Variants of a nanobody designed against yeast succinate dehydrogenase assembly factor 1

The target is mitochondrial succinate dehydrogenase assembly factor 1 from Saccharomyces cerevisiae.

Target sequence: MPKRLSGLQKEVLHLYRASIRTAHTKPKENQVNFVNYIHEEFGKYRNLPRKDFTTIEHLLRVGNKKIATFSHPELTNIH

Starting nanobody, numbered sequentially along the chain: QVQLVESGGGMVQPGGSLRLSCAASGFNLRYNGMSWVRRAPGKGPEWVSYIEDILGIIDYADSVKGRFTISRDNAKNTLYLQMNSLKPEDTALYYCARDDDDYDDDTYDIWGQGTQVTVSS

Folding the sequences together gives this model.
Amino acid sequence: MPKRLSGLQKEVLHLYRASIRTAHTKPKENQVNFVNYIHEEFGKYRNLPRKDFTTIEHLLRVGNKKIATFSHPELTNIH
Amino acid sequence: QVQLVESGGGMVQPGGSLRLSCAASGFNLRYNGMSWVRRAPGKGPEWVSYIEDILGIIDYADSVKGRFTISRDNAKNTLYLQMNSLKPEDTALYYCARDDDDYDDDTYDIWGQGTQVTVSS
Repeated sequence: MPKRLSGLQKEVLHLYRASIRTAHTKPKENQVNFVNYIHEEFGKYRNLPRKDFTTIEHLLRVGNKKIATFSHPELTNIH
Repeated sequence: QVQLVESGGGMVQPGGSLRLSCAASGFNLRYNGMSWVRRAPGKGPEWVSYIEDILGIIDYADSVKGRFTISRDNAKNTLYLQMNSLKPEDTALYYCARDDDDYDDDTYDIWGQGTQVTVSS
């Protein structure tokens, strides 16, 4: 196994990539706002203990709801 | 254009040290999982080390753990591999590579050209 990521850590990274892909579907002038927001939100995961499953799962649940909102075509910018 | 360029390879005696560099252009290293992968003569690709900044993960193959250190300089958009206590079995062509979006297995979407490391008496 070349990478030693847990299943939960992979889920976080998959959500991050999905969020970035969604940001890149937005009007170019607004993409930076989405990318900055994503990096701030995912900063909450940085250096969490690998075994803090409850916190990671909570953040994933919240993050999944947020990315679903970002996917609406009518949402073209955020602040 | 997306590009990775390795440098810093060379010939060194056993027990010596080398520092490899990997300059990235066309994307930000800080937002991507990055690996060092090596290919020794007569062998297939061997993953060496991994760094990822979203979760803050750093990991190493057991064969290099304690001797090699992966790092990055986000301001220079450059990945490093500090290699200490080098052994003849570390002789290989060393590549930096960007992880694909799945984070599974030995899957990489961008490779550099490689830099040769030769450890011999």

All structures and binding effects described here are computed rather than measured.

1. Once D101I is in the sequence, predicted affinity is about the same. In the binder's CDR3, D101 forms salt bridges with target R17 and R21. Isoleucine instead lies against target L13, H14 and R17, with a backbone hydrogen bond to H14, and the pose shifts. New nonpolar contact may roughly repay the lost charge pairing. The starting design remains the parent sequence.

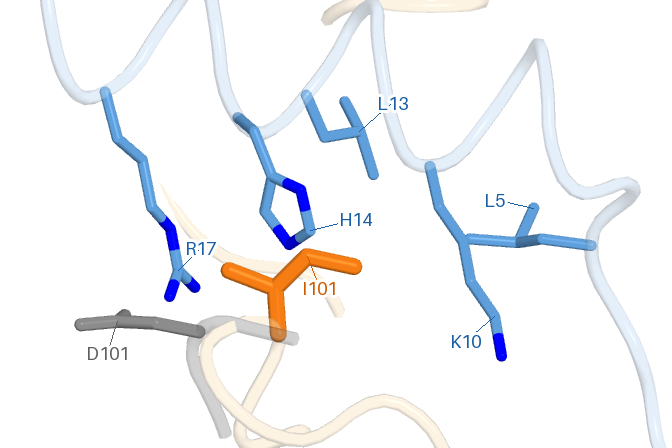
D101I near target L13, H14 and R17, with the old binder laid onto the new pose, the old side chain gray, the new one orange and target residues blue. Each close-up shows one of several predicted models, with close polar atoms joined by dashes; only those that persist from model to model count as bonds in the text.

2. With E52H+D102Y, the binder ends up binding better in the model. In CDR2, E52 rests on target L13, whereas H52 meets target Y16. In CDR3, D102 has a backbone hydrogen bond to target H14, whereas Y102 has one to target R21 and sits against I20 and H24. The pose shifts, bringing binder I54 to target H39 and binder L55 to target Y16. Both replacements trade an acid for a ring, and this round cannot separate their effects. The pair enters the parent sequence.

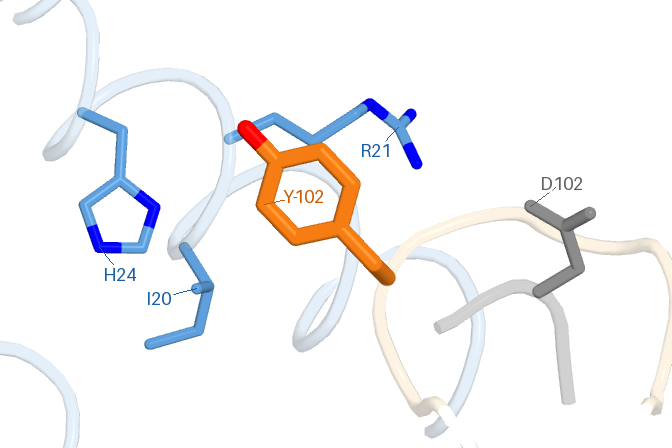
D102Y near target I20, R21 and H24, with the old binder laid onto the new pose.

3. Predicted engagement of the target by the Y31T+D106M variant is essentially unchanged. In CDR1, threonine keeps the tyrosine's contact with target H39 but lacks its backbone hydrogen bond to Y16. In CDR3, methionine extends the aspartate's contact with target M1 to P2. The effects may be small or may cancel, and neither replacement is kept.

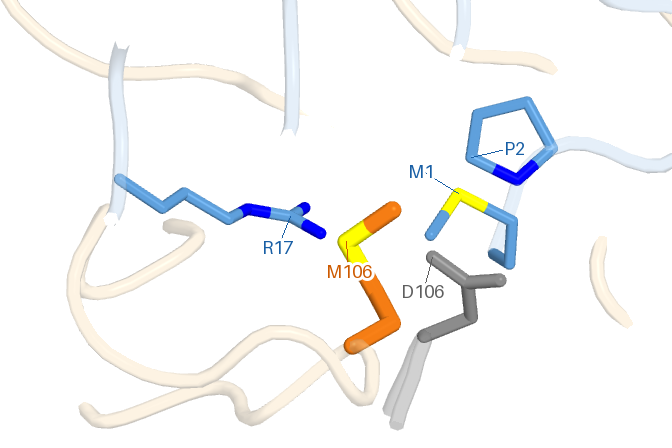
D106M with target M1, P2 and R17.

4. Modeling suggests that, upon D104T, the binder loses affinity for the target. This CDR3 position touches target H14 with either side chain. Elsewhere, backbone hydrogen bonds from binder Y31 to target Y16 and from binder L55 and G56 to target R50 disappear, while binder D59 gains a salt bridge to target R4. These mixed changes do not clearly explain the decline. D104 stays.

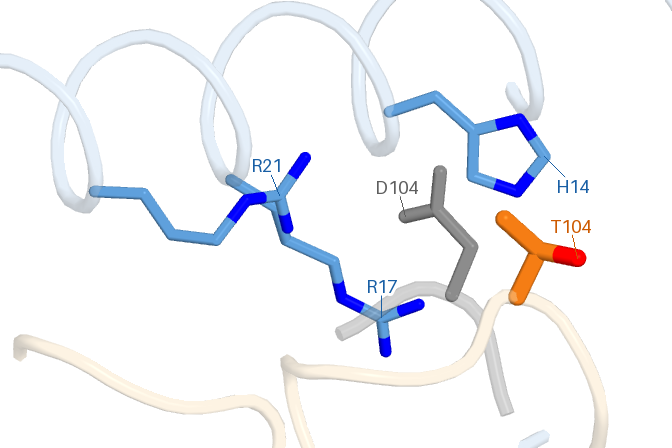
D104T with target H14, R17 and R21.

5. L55N, applied to the parent sequence, yields a far looser predicted binder. L55 in CDR2 nestles among target V12, L13, Y16 and F42, a hydrophobic patch on the helices. With asparagine, the binder cannot be placed reliably, so there are no new contacts to compare. A polar amide is probably a poor match for this patch, despite its similar size. L55 stays.

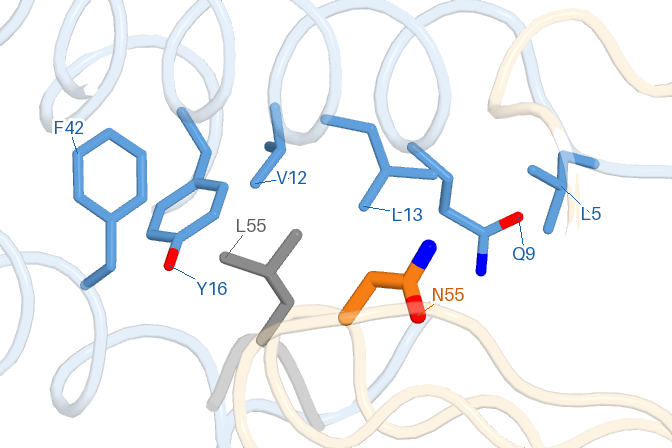
L55N with target V12, L13, Y16 and F42.

6. In our computational screen, S35F+L55Y is predicted to weaken binding severely. In the parent sequence, S35 in CDR1 only grazes target M1, while binder L55 occupies the hydrophobic patch. The variant gives no trustworthy pose. Either aromatic ring could be too bulky for its site, and the loss cannot be assigned to one alone. Both are dropped.

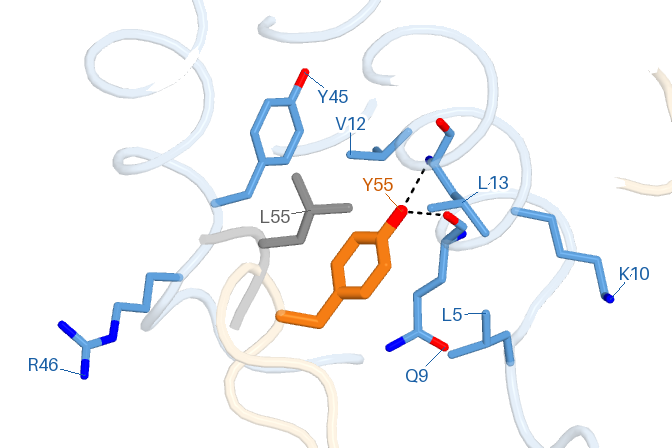
L55Y with target V12, L13, Y45 and R46.

7. Once Y102D is in place, computed affinity stays about level. The restored CDR3 aspartate gives up the tyrosine's contacts with target I20 and R21, but still touches H24 and now hydrogen bonds to it. This variant differs from the start only by E52H, which suggests that the histidine supplies most of the gain in round 2. Its ring may suit target Y16 better than a carboxylate suits nonpolar L13. The parent sequence keeps Y102.

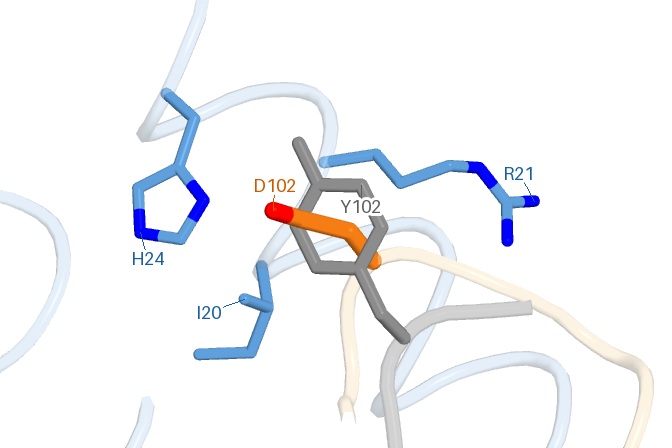
Y102D with target I20, R21 and H24.

8. As for L55I+G56E, the binder ends up with far worse predicted binding. Both CDR2 residues make backbone hydrogen bonds to target R50 in the parent sequence, and the variant has no dependable pose. Isoleucine branches closer to the backbone than leucine and may fit the hydrophobic patch poorly. Alternatively, glutamate may disturb a loop shape that glycine permits. Neither is carried forward.

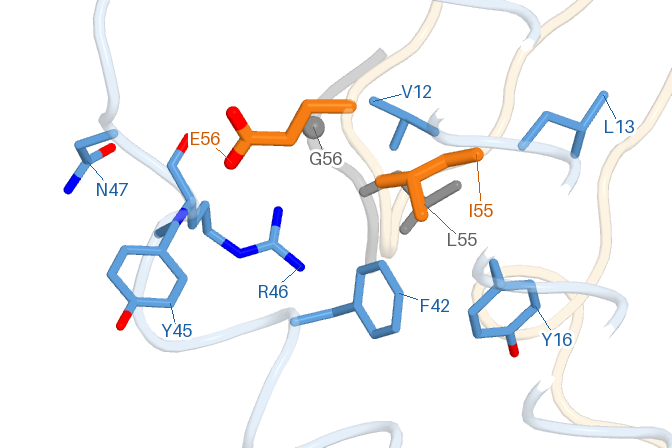
L55I+G56E with target V12, L13, Y16, F42 and R46.

9. Modeled engagement of the target by the I54L variant intensifies slightly. I54 in CDR2 contacts target Y16 and H39, and leucine keeps these while also reaching F42. Moving the branch outward seems to fit this aromatic surface a little better, although the backbone hydrogen bonds from binder L55 and G56 to target R50 are lost. I54L joins the parent sequence.

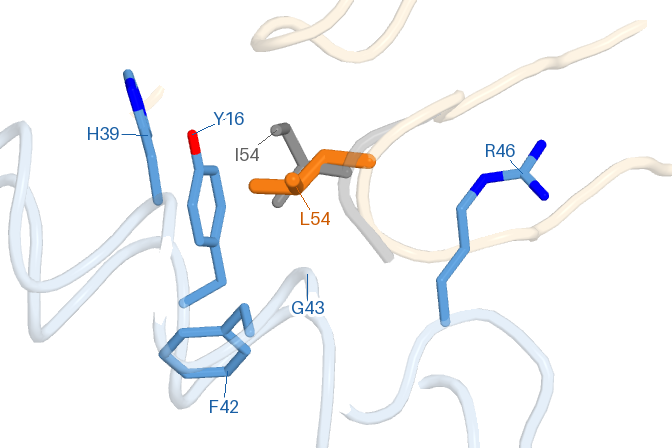
I54L with target Y16, H39 and F42.

10. Modeling suggests that, upon L54S, the binder loses a great deal of affinity. Where leucine presses against target Y16, H39 and F42, serine merely brushes F42, G43 and R46. The small polar side chain probably leaves the aromatic surface uncovered, and contacts gained in CDR3 do not make up for it. L54 stays.

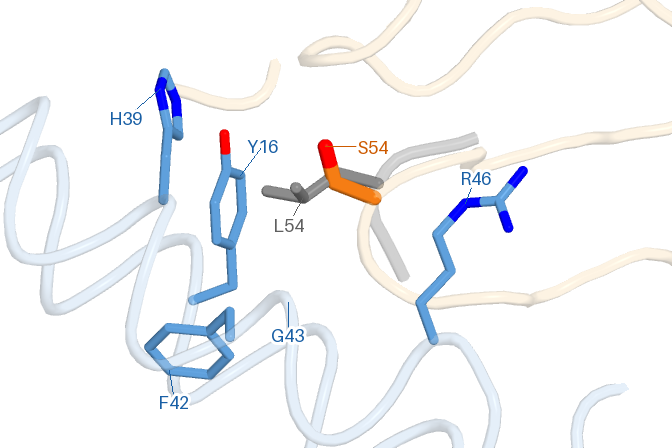
L54S with target Y16, H39, F42, G43 and R46.

11. D101I, applied to the current parent sequence, yields a tighter predicted binder. Here the CDR3 aspartate makes only glancing contact with target R17, I20 and R21. Isoleucine settles against I20 and makes a backbone hydrogen bond to R21, while binder D104 gains a salt bridge to target R17. Unlike in round 1, D101 has no salt bridges to surrender, which may be why the same replacement now pays. It is carried forward.

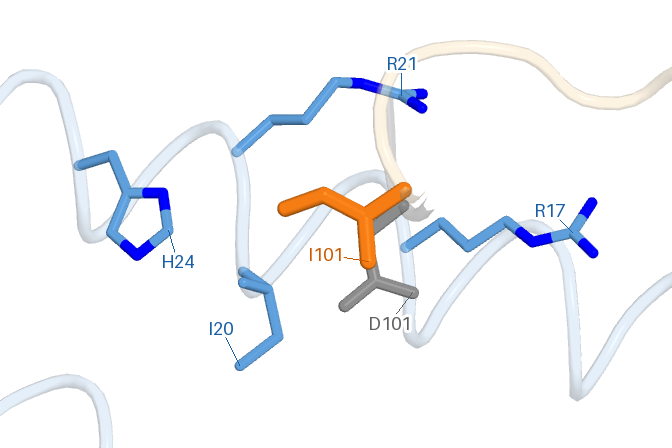
D101I with target R17, I20, R21 and H24.

12. In our screen, Y31H+L54S is predicted to weaken binding greatly. H31 in CDR1 preserves the tyrosine's contacts with target Y16 and H39 and adds a hydrogen bond to H39. S54 in CDR2 loses the leucine's packing against target Y16, H39, F42 and G43, and only skims F42 and R46. Given round 10, serine is the likely cause. The parent sequence is unchanged.

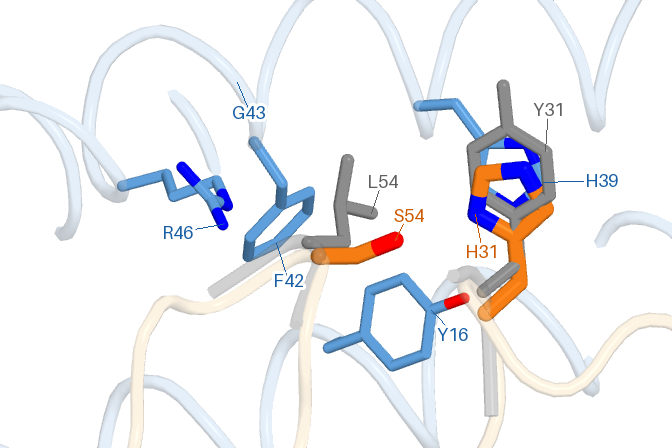
Y31H+L54S with target Y16, H39, F42 and R46.

13. Once D106L is in the sequence, expected affinity is much the same. Like methionine in round 3, leucine extends this CDR3 position's contact from target M1 to P2. Binder D62 gains a salt bridge to target K3, while binder D104 loses its bridge to target R17. Extra nonpolar contact at the target's N-terminus appears to bring little, and D106 stays.

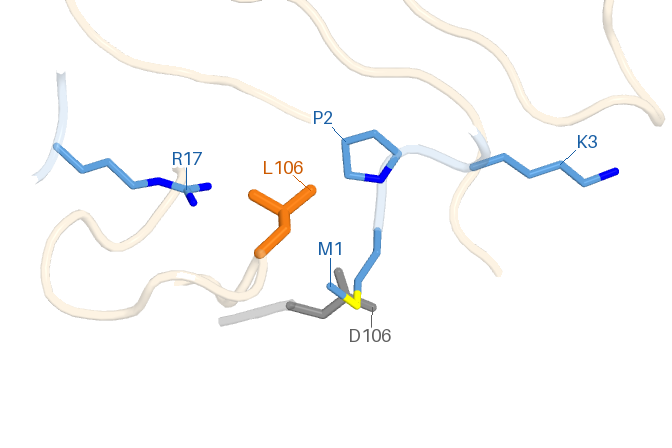
D106L with target M1, P2, K3 and R17.

14. With D104Y, the binder ends up binding about as well as before in the model. Tyrosine keeps this CDR3 position against target H14 but forfeits the salt bridge to R17, which binder I101 now touches. The negative charge thus seems dispensable here, so charge loss alone is a doubtful explanation for round 4. The replacement is not kept.

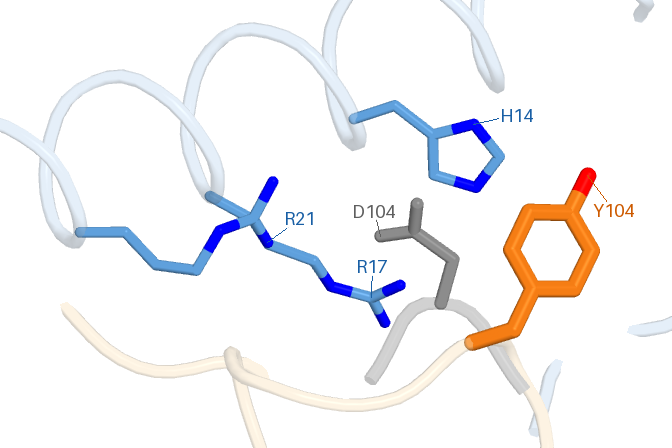
D104Y with target H14, R17 and R21.

15. Predicted engagement of the target by the I57A variant wanes. I57 in CDR2 leans on target L5, whereas alanine scarcely reaches L5 or Q9. New contacts form around target R4, and the salt bridge from binder D104 to target R17 disappears. Since rounds 13 and 14 tolerate losing that bridge, reduced hydrophobic cover of target L5 is the likelier cause. I57 stays.

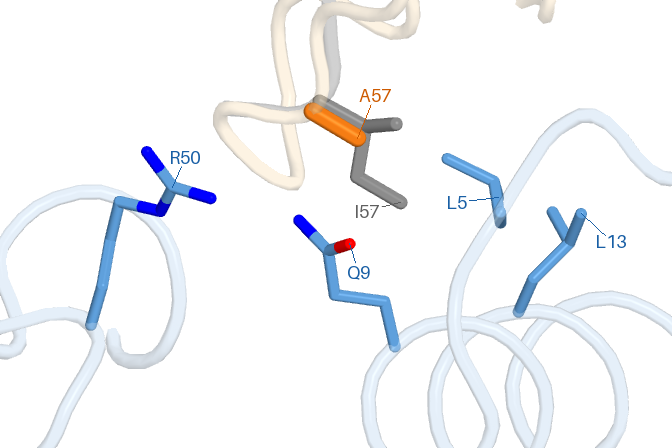
I57A with target L5, Q9, L13 and R50.

16. Modeling suggests that, upon Y31A+Y103W, the binder loses affinity. A31 in CDR1 retains the backbone hydrogen bond to target Y16 and the contact with H39. In CDR3, Y103 has a backbone hydrogen bond to target R17, which W103 hardly touches, and neighboring binder D104 loses its hold on target H14 and R17. The contacts point toward a disturbed CDR3, but neither replacement is tested alone. Both are dropped.

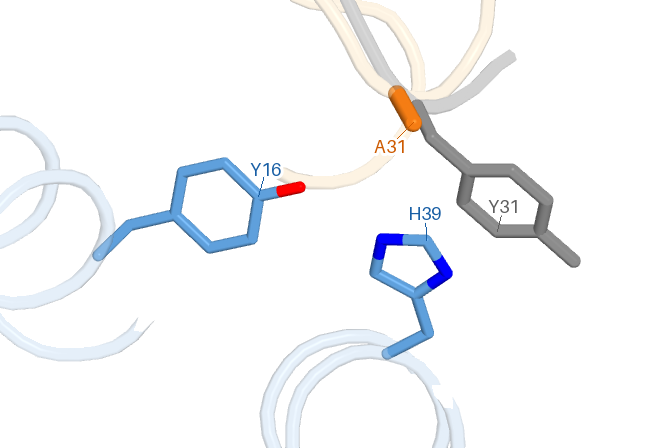
Y31A with target Y16 and H39.

17. In our screen, Y102W is predicted to leave binding about unchanged. The CDR3 tyrosine lies along target R21 and hydrogen bonds to H24, whereas tryptophan rests against both without that bond. Its broader ring may offset the lost polar contact. The parent sequence keeps Y102.

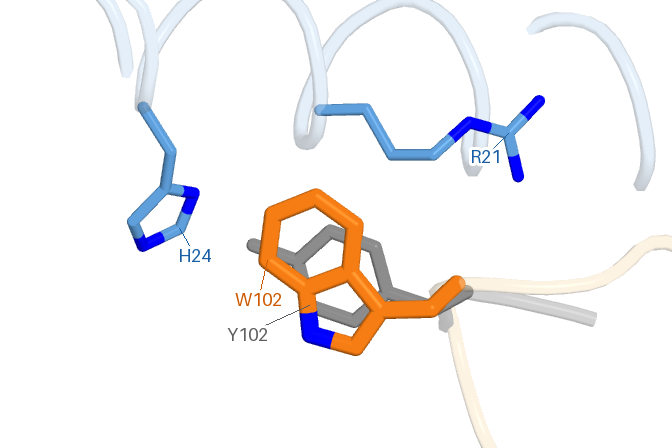
Y102W with target R21 and H24.

The best design overall is the one from round 11, carrying E52H+I54L+D101I+D102Y. It is predicted to bind far better than the start, and its modeled interface is moderately confident.

Final sequence: QVQLVESGGGMVQPGGSLRLSCAASGFNLRYNGMSWVRRAPGKGPEWVSYIHDLLGIIDYADSVKGRFTISRDNAKNTLYLQMNSLKPEDTALYYCARDDIYYDDDTYDIWGQGTQVTVSS

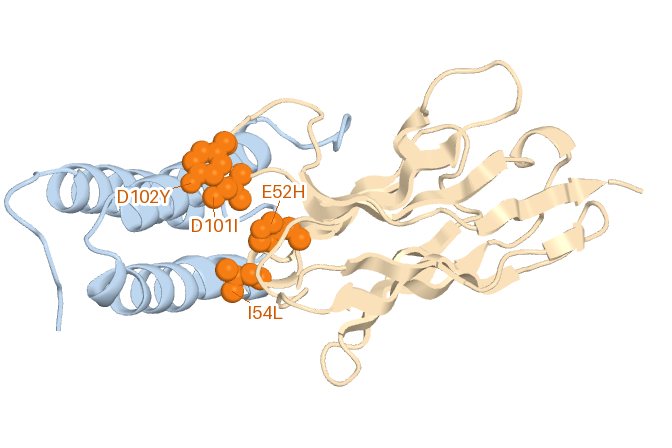
The whole final complex, with the target pale blue, the binder pale orange and the side chains that differ from the start as orange spheres.

Against this target, the predictions chiefly favor a hydrophobic CDR2. Binder L54 covers target Y16, H39 and F42, binder L55 covers target V12, L13, Y16 and F42, and binder I57 covers target L5. Leucine is slightly preferred to isoleucine at binder position 54, and histidine appears preferable to glutamate at 52, beside target Y16. In CDR3, isoleucine at 101 is favored once the pose sets it against target I20. Binder positions 102 and 106 accept quite different side chains with little predicted change.

The predictions argue against a small polar residue at binder position 54, asparagine at 55, alanine at 57 and threonine at 104. They also disfavor S35F+L55Y, L55I+G56E and Y31A+Y103W as pairs. Although the site is rich in arginine, the modeled binding seems to depend more on well-fitted nonpolar side chains than on the salt bridges tested.